# Designing a minibinder against XisI

The target is the XisI protein from Cyanophyceae: MTHPNTRHYLLLDTGWDETGRVHAVVLHLRILGEKIYIESDGTERGVALELLELEIPKEDIVLGFIRPKSRHLTNFSVDLS

The starting binder is: MRVRIRIDSDGEIEIEDNGSPFKVVKAKISKEKGSERETILILQKSDDPLFYKIIRILAKYLLQ

Folding the sequences together gives this model.
């Protein structure tokens, strides 16, 4: 049995500032198969737009922060498990 | 081994390959008084062309 190989890319903001403890995922992208999953997007503009600007087709982008059952309501890929 | 990825005019990041399946690229550190804050890039290198597109986006936020 062969398991799909997934790869993770994380931008983590961590430490301390005047408001206290900082520990937040700024951006979490995952590649599974030929698709990019946006698991978390803390950017102002939205990383999906940046992926489109780099010519990644919308059908190869999955909004992972949206429930699988609701993804058909987006303009992006529904997913394959 | 070291891999350098140029990010247009915004700069360049360097990734060390030390045999680990995950590479940690420590980048921007905010050094305001009373602050010990940093942004860390954690990644897994891939043969996929998408790897470099993803790294370009992530590196932009590191170099801001």
């Amino acid at each position: 049995m062969t398991h799909p190989n997934t790869r993770h890319y994380l931008l983590l903001d961590t430490g301390w500032d005047e408001t206290g403890r900082v520990h937040a995922v700024v951006l979490h992208l995952r590649i599974l198969g030929e698709k990019i999953y946006i698991e978390s997007d803390g950017t102002e503009r939205g990383v999906a737009l940046e992926l489109l600007e780099l010519e990644i087709p919308k059908e190869d982008i999955v909004l992972g922060f949206i429930r699988p059952k609701s993804r058909h309501l987006t303009n992006f890929s529904v997913d394959l498990s | 081994m070291r891999v350098r990825i140029r990010i247009d005019s915004d700069g360049e990041i360097e990734i060390e390959d030390n045999g680990s399946p995950f590479k940690v690229v420590k980048a921007k550190i905010s050094k305001e008084k009373g602050s010990e804050r940093e942004t860390i890039l954690i990644l897994q290198k891939s043969d996929d062309p998408l790897f470099y597109k993803i790294i370009r986006i992530l590196a932009k936020y590191l170099l801001q």

All structures and binding outcomes here are computed predictions, not measurements.

## The pairing strand and the helix

Problem: Do E38V, T39K, F51Y and L58M enhance predicted binding?

Solution: Yes, modelled binding improves, and this design becomes the current lead. On the binder's helix, Met58 keeps leucine's contacts with target Tyr9, Leu11 and Leu27 and adds Leu10, while Tyr51 stays against target Tyr9. On its fourth strand, Val38 preserves backbone pairing with target Thr14, and Lys39 trades target Leu11 for the oppositely charged Asp13. No single edit can take the credit.

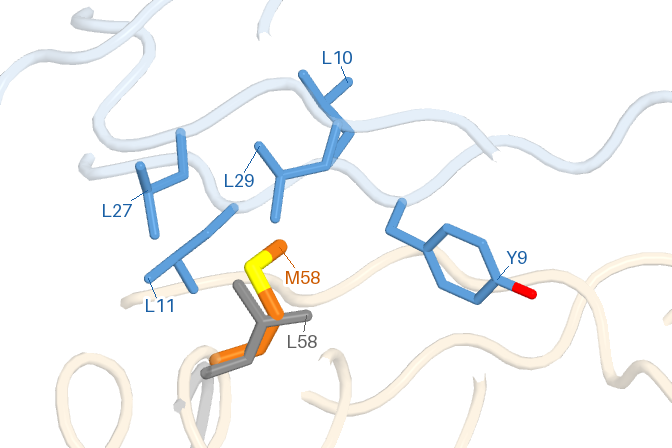
L58M beside target Tyr9, Leu10, Leu11 and Leu27, with the old side chain gray, the new one orange and target residues blue. Dashes in these pictures mark polar contacts in a single prediction; the text counts only contacts that most of the models share.

Problem: Would V38N, K39E, I40W and K53W strengthen the modelled grip?

Solution: No, the predicted grip weakens greatly, so the current lead stands. No reliable pose emerges to explain why. Bulky Trp40 might disturb the binder's pairing with target Leu12, and Glu39 might repel target Asp13.

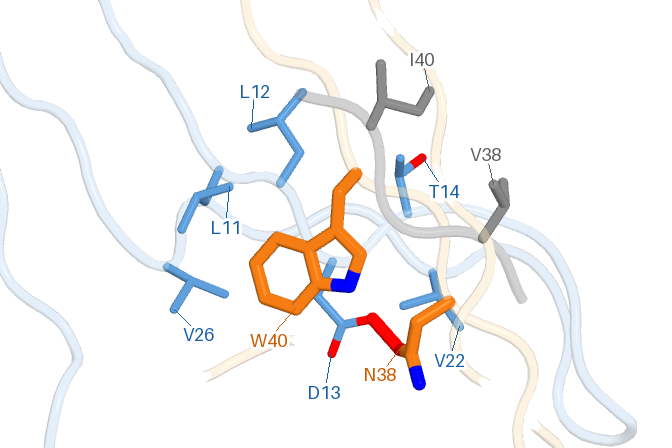
I40W and V38N near target Leu12, Asp13 and Thr14.

Problem: Are Q44E and K45V likely to hurt the interaction?

Solution: No, it is predicted to stay about the same, and neither edit is kept. At the strand's end, binder Glu44 retains glutamine's hydrogen bonds to target His8 and Tyr9. In the following loop, Val45 only grazes target Arg7, losing a backbone hydrogen bond at little apparent cost.

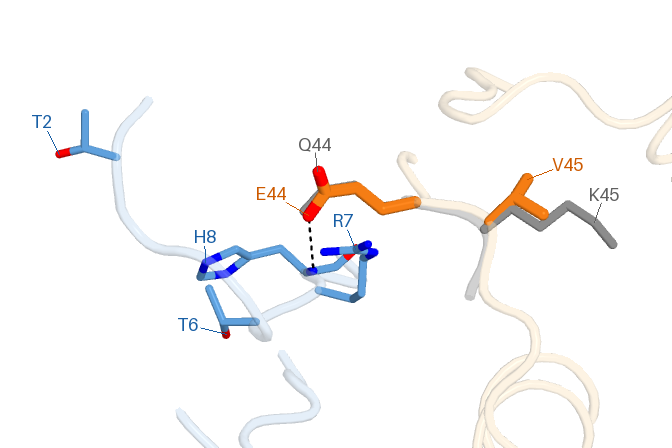
Q44E and K45V beside target Thr6, Arg7 and His8.

## The start of the helix

Problem: Which direction does predicted affinity move with L50D and K53L?

Solution: Sharply downward in the prediction, and both edits are dropped. In the current lead, binder Leu50 nestles among target Ile31, Glu34, Ile36 and Ile56, and binder Lys53 hydrogen-bonds to the backbone of target Leu54. The new design cannot be placed reliably, but aspartate plausibly suits that greasy, acid-edged patch poorly, and leucine's side chain cannot supply the hydrogen bond.

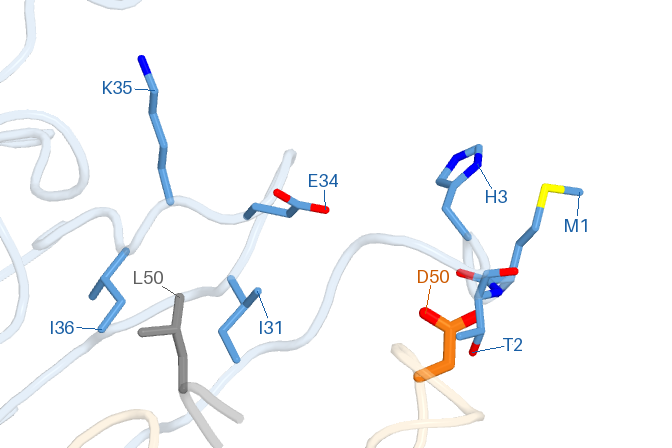
L50D laid onto the earlier design's pose, near target Ile31, Glu34 and Ile36.

Problem: Is the design with D48S and R56Y predicted to bind worse than the current lead?

Solution: No, it is computed to be better, and it takes the lead. Binder Arg56 has no steady partner, whereas Tyr56 rests on target Leu54, possibly extending the helix's hydrophobic footprint. In the preceding loop, Ser48 touches target Ile31 as aspartate does. Either edit could contribute.

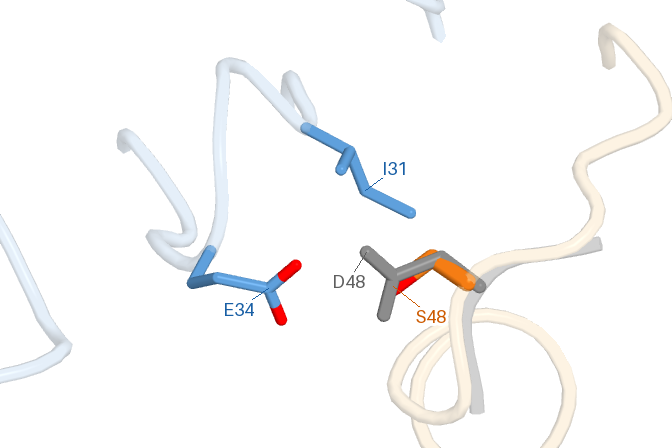
D48S beside target Ile31 and Glu34.

## The loops and the strand's edge

Problem: Would the design with S20T and V38E be expected to bind less well?

Solution: No, it is expected to bind about as well, leaving the current lead in place. Binder Thr20 gives its loop a new contact with target Arg7, while binder Lys39 loses target Asp13. Binder Glu38 still pairs with target Thr14, through backbone atoms that valine and glutamate share.

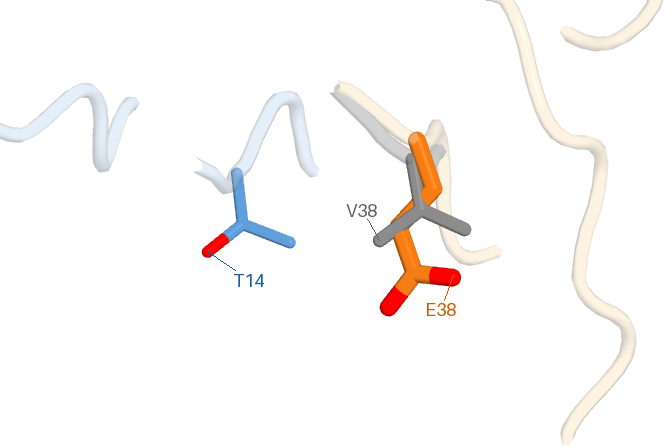
V38E opposite target Thr14.

Problem: Do I29R and K33D enhance modelled binding?

Solution: Yes, predicted binding improves, and both edits carry forward. The contacts do not explain it well. On the binder's third strand, Arg29 loses isoleucine's faint touch on target Asp13, and loop residue Asp33 puts a like charge near target Glu18, which lysine merely brushes. Binder Val38 gains a hydrogen bond to target Thr14, but neighboring packing is lost.

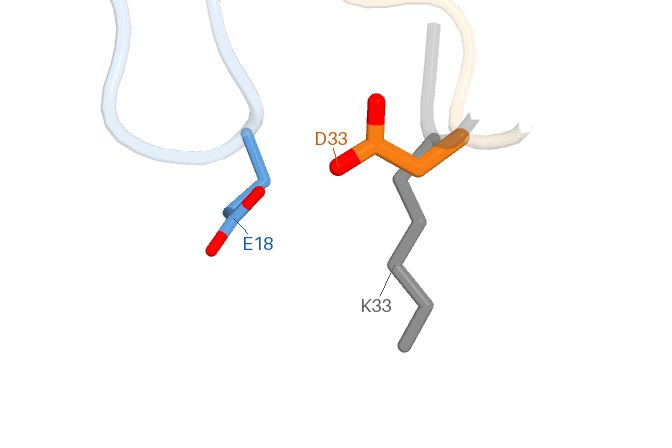
K33D near target Glu18.

## The acidic patches and the helix face

Problem: Would D33E, V38E, I55A and Y61R strengthen the predicted grip?

Solution: No, the modelled grip weakens, and the edits are set aside. Binder Arg61 replaces tyrosine's hydrogen bond to target Glu50 with a salt bridge. Along the same helix, Ala55 no longer reaches target Tyr9, and Leu62 leaves target Leu11. Binder Glu33 has no steady partner, and Glu38 stays paired with target Thr14. The salt bridge may not repay the loss of the ring and nearby packing.

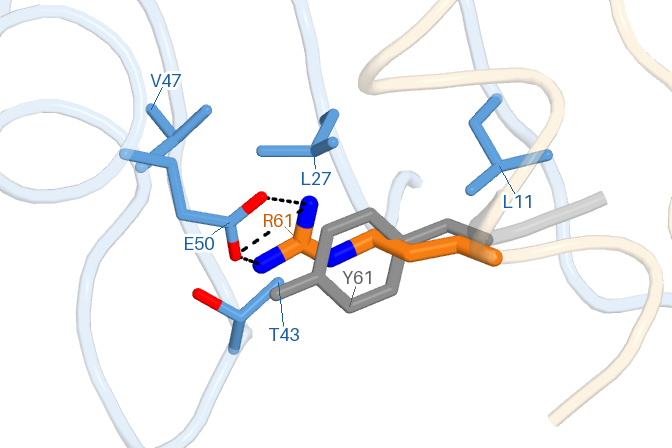
Y61R among target Leu11, Leu27, Thr43 and Glu50.

Problem: Are D33Y, V38N, K39Y and K60V likely to hurt the interaction?

Solution: Yes, they are predicted to hurt it, so the current lead holds. Val60 removes the binder helix's salt bridge to target Glu50, one plausible cause. Binder Tyr39 adds packing with target Leu11, and binder Arg29 now bridges to target Asp13, apparently without compensating. The binder's Asn38 keeps its strand pairing, while Tyr33 finds no lasting contact.

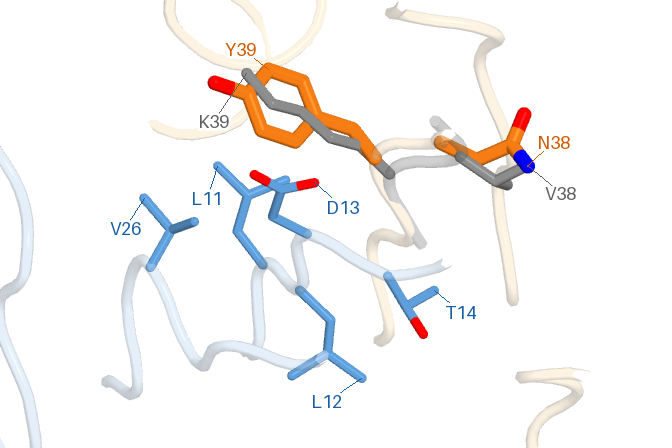
K39Y and V38N beside target Leu11, Asp13 and Thr14.

Problem: Which way does computed affinity move with R37Q and L41N?

Solution: Predicted affinity falls steeply, and neither edit survives. In the current lead, binder Arg37 forms salt bridges with target Asp13 and Asp17, while binder Leu41 only skims target Leu10 and Leu11. Neutral glutamine cannot replace those bridges, making it the likelier culprit, though this design yields no dependable pose to check.

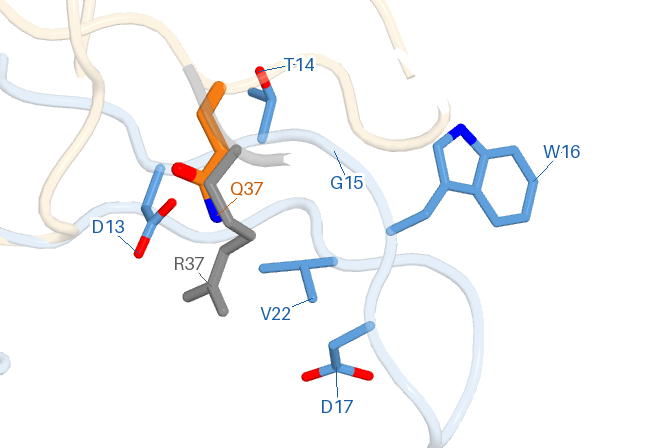
R37Q laid onto the earlier design's pose, near target Asp13, Asp17 and Val22.

Problem: Is the design with E36R, R37M, V38L and I54Y worse in predicted binding?

Solution: Yes, it is modelled as far worse and is discarded. Binder Arg36 and Leu38 maintain backbone pairing, but Met37 lies against target Asp13, Gly15 and Val22 without arginine's salt bridges. On the binder's helix, Tyr54 gives up target Leu29 for Leu51 and Ile56, and Leu50 loses target Lys35 and Ile36. Both the missing charge and an oversized ring may matter.

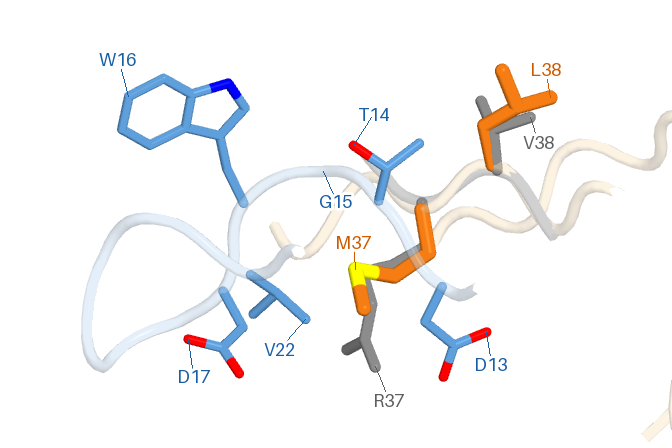
R37M and V38L near target Asp13, Thr14, Asp17 and Val22.

## Behind the interface and along its rim

Problem: Would the design with V3I and K23V be expected to bind less well than the current lead?

Solution: No, it is predicted to bind better and becomes the current lead. These positions, on the binder's first and third strands, make no steady target contact before or after. Elsewhere, binder Leu41 gains target Leu11, while binder Ser35 and Ile55 lose contacts. The effect may be indirect, but the contacts leave it unexplained.

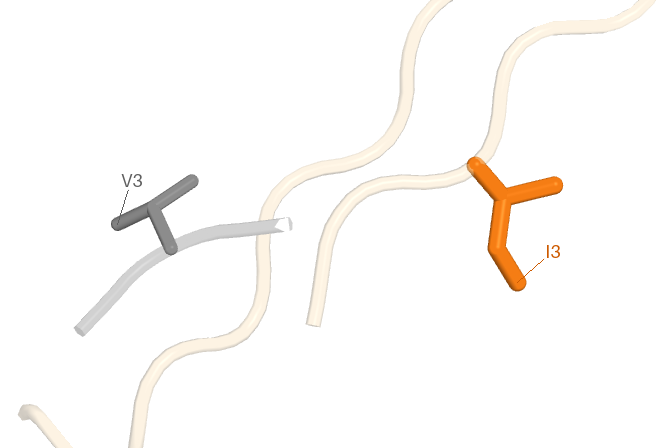
V3I with the old binder laid onto the new pose and no target residue close enough to draw.

Problem: Do Q44D and L62A enhance predicted binding?

Solution: No, they greatly reduce modelled binding and are not kept. Binder Asp44 retains glutamine's hydrogen bonds to target His8 and Tyr9. Near the helix's end, however, Ala62 scarcely reaches target Leu11, which leucine covers, and binder Tyr61 loses target Leu27. Lost hydrophobic packing is a reasonable suspect, although Asp44 cannot be cleared.

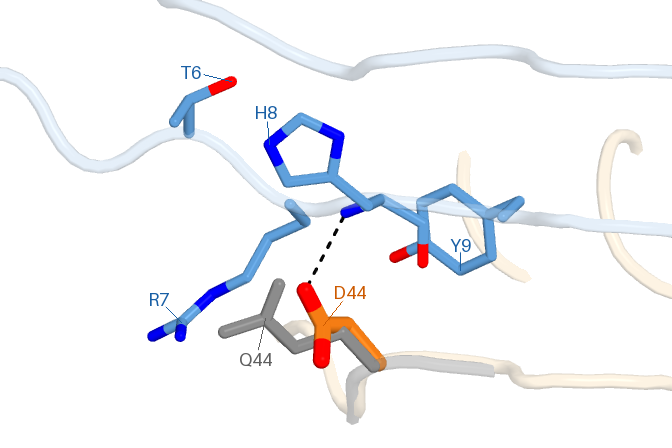
Q44D beside target Arg7, His8 and Tyr9.

Problem: Would S46F and K53D tighten the modelled grip?

Solution: No, predicted binding stays roughly where it is, and the current lead remains. Binder Phe46 turns light loop contacts into packing with target Arg7 and Ile31. Binder Asp53 still touches target Leu54 and Ile56 but lacks lysine's hydrogen bond. That bond may be dispensable, or the edits may offset each other.

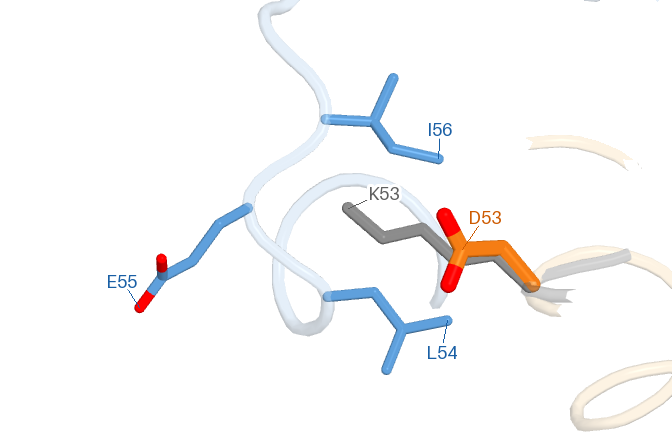
K53D near target Leu54, Glu55 and Ile56.

## Around the target's central strand

Problem: Are I42V and Y56L likely to harm the interaction?

Solution: No, the prediction is about the same, and the edits are not adopted. Binder Val42 loses packing against target Leu10 but keeps the backbone hydrogen bond. Binder Leu56 lets go of target Leu54, suggesting that tyrosine's contact there is not essential.

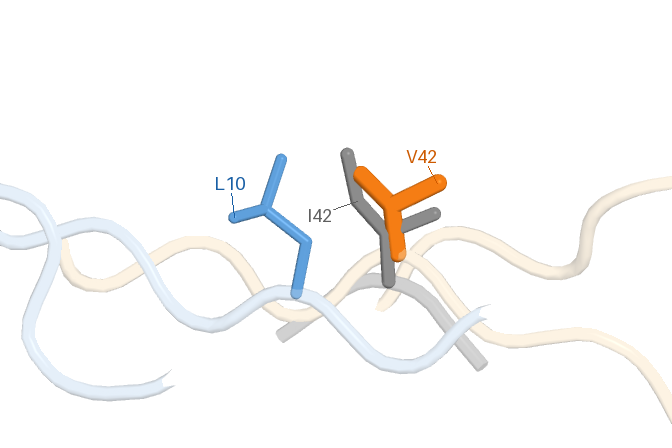
I42V opposite target Leu10.

Problem: Where does predicted affinity go with Q44E and M58L?

Solution: Computed affinity essentially stays put, as does the current lead. Binder Glu44 again preserves glutamine's contacts. Binder Leu58 keeps target Leu27 but gives up Tyr9, Leu10, Leu11 and Leu29, so methionine's wider reach seems to matter less than its contacts suggest.

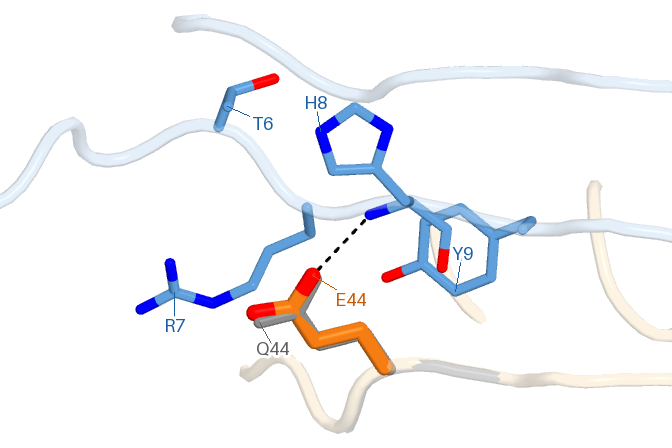
Q44E beside target Arg7, His8 and Tyr9.

Problem: Is the design with S48F and Y61K predicted to be worse at binding?

Solution: Yes, it is computed to be far worse, and both edits are dropped. Binder Phe48 touches target Ile31 as serine does. Binder Lys61 forms a salt bridge with target Glu50 and reaches Leu11, but loses tyrosine's contact with Leu27. As with arginine here, charge seems a poor substitute for a ring that both packs and hydrogen-bonds, though Phe48 may share the blame.

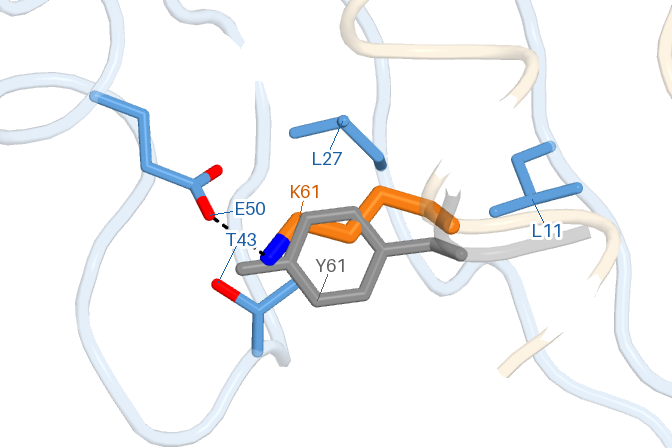
Y61K among target Leu11, Leu27, Thr43 and Glu50.

Problem: Would the design with L41A and I42M be expected to bind less well?

Solution: Yes, less well by prediction, so the current lead is retained. Binder Ala41 loses most of leucine's contact with target Leu11, and binder Met42 pairs with target Leu10 without isoleucine's packing. Since Val42 sheds that same packing in a comparable design, the shortened side chain at 41 or methionine's lack of strand-favoring branching may be responsible.

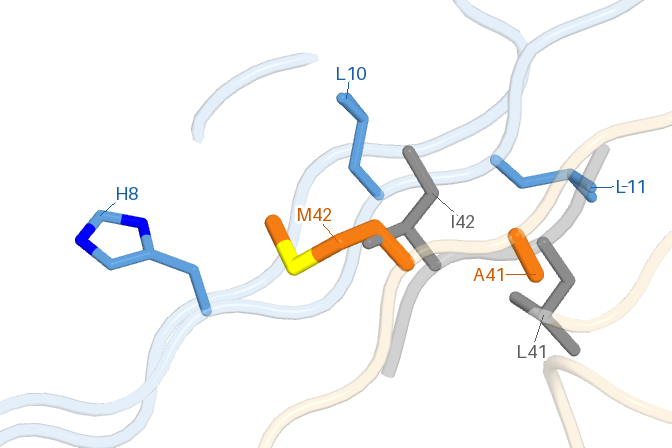
I42M and L41A beside target His8, Leu10 and Leu11.

## The whole interface

The best design combines V3I, K23V, I29R, K33D, E38V, T39K, D48S, F51Y, R56Y and L58M, and is predicted to bind far better than the start, with a confidently modelled interface.

Its sequence is: MRIRIRIDSDGEIEIEDNGSPFVVVKAKRSKEDGSERVKILILQKSDSPLYYKIIYIMAKYLLQ

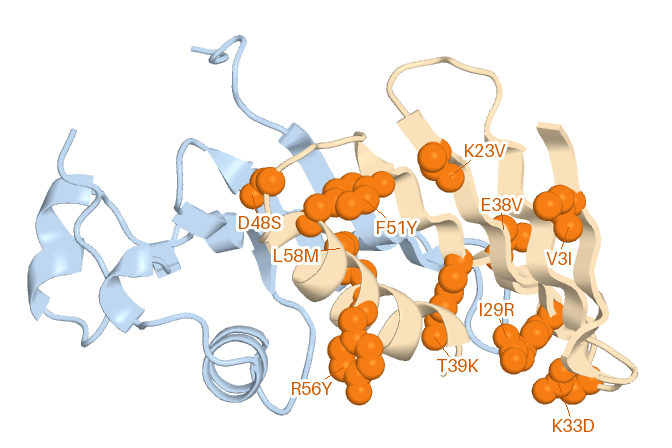
The final complex, with the target pale blue, the binder pale orange and side chains that differ from the start as orange spheres.

The predictions favor a binder strand, spanning positions 36 to 44, whose backbone pairs with the target from Trp16 to His8. Along it they favor Arg37 against target Asp13 and Asp17, leucine at 41 against target Leu11, a branched residue at 42, and glutamine or glutamate at 44.

On the binder's helix, they favor aliphatic Leu50, Ile54, Ile57 and Leu62, with methionine or leucine at 58, covering the target's hydrophobic face. Binder Lys60 and Tyr61 supply a salt bridge and a hydrogen bond to target Glu50.

Because the edits come in groups, each preference is an inference. With that caution, the predictions argue against neutralizing binder position 37, putting charge at 50, enlarging 40 or 54, shrinking 41 or 62, or exchanging the ring at 61 for a flexible positive side chain.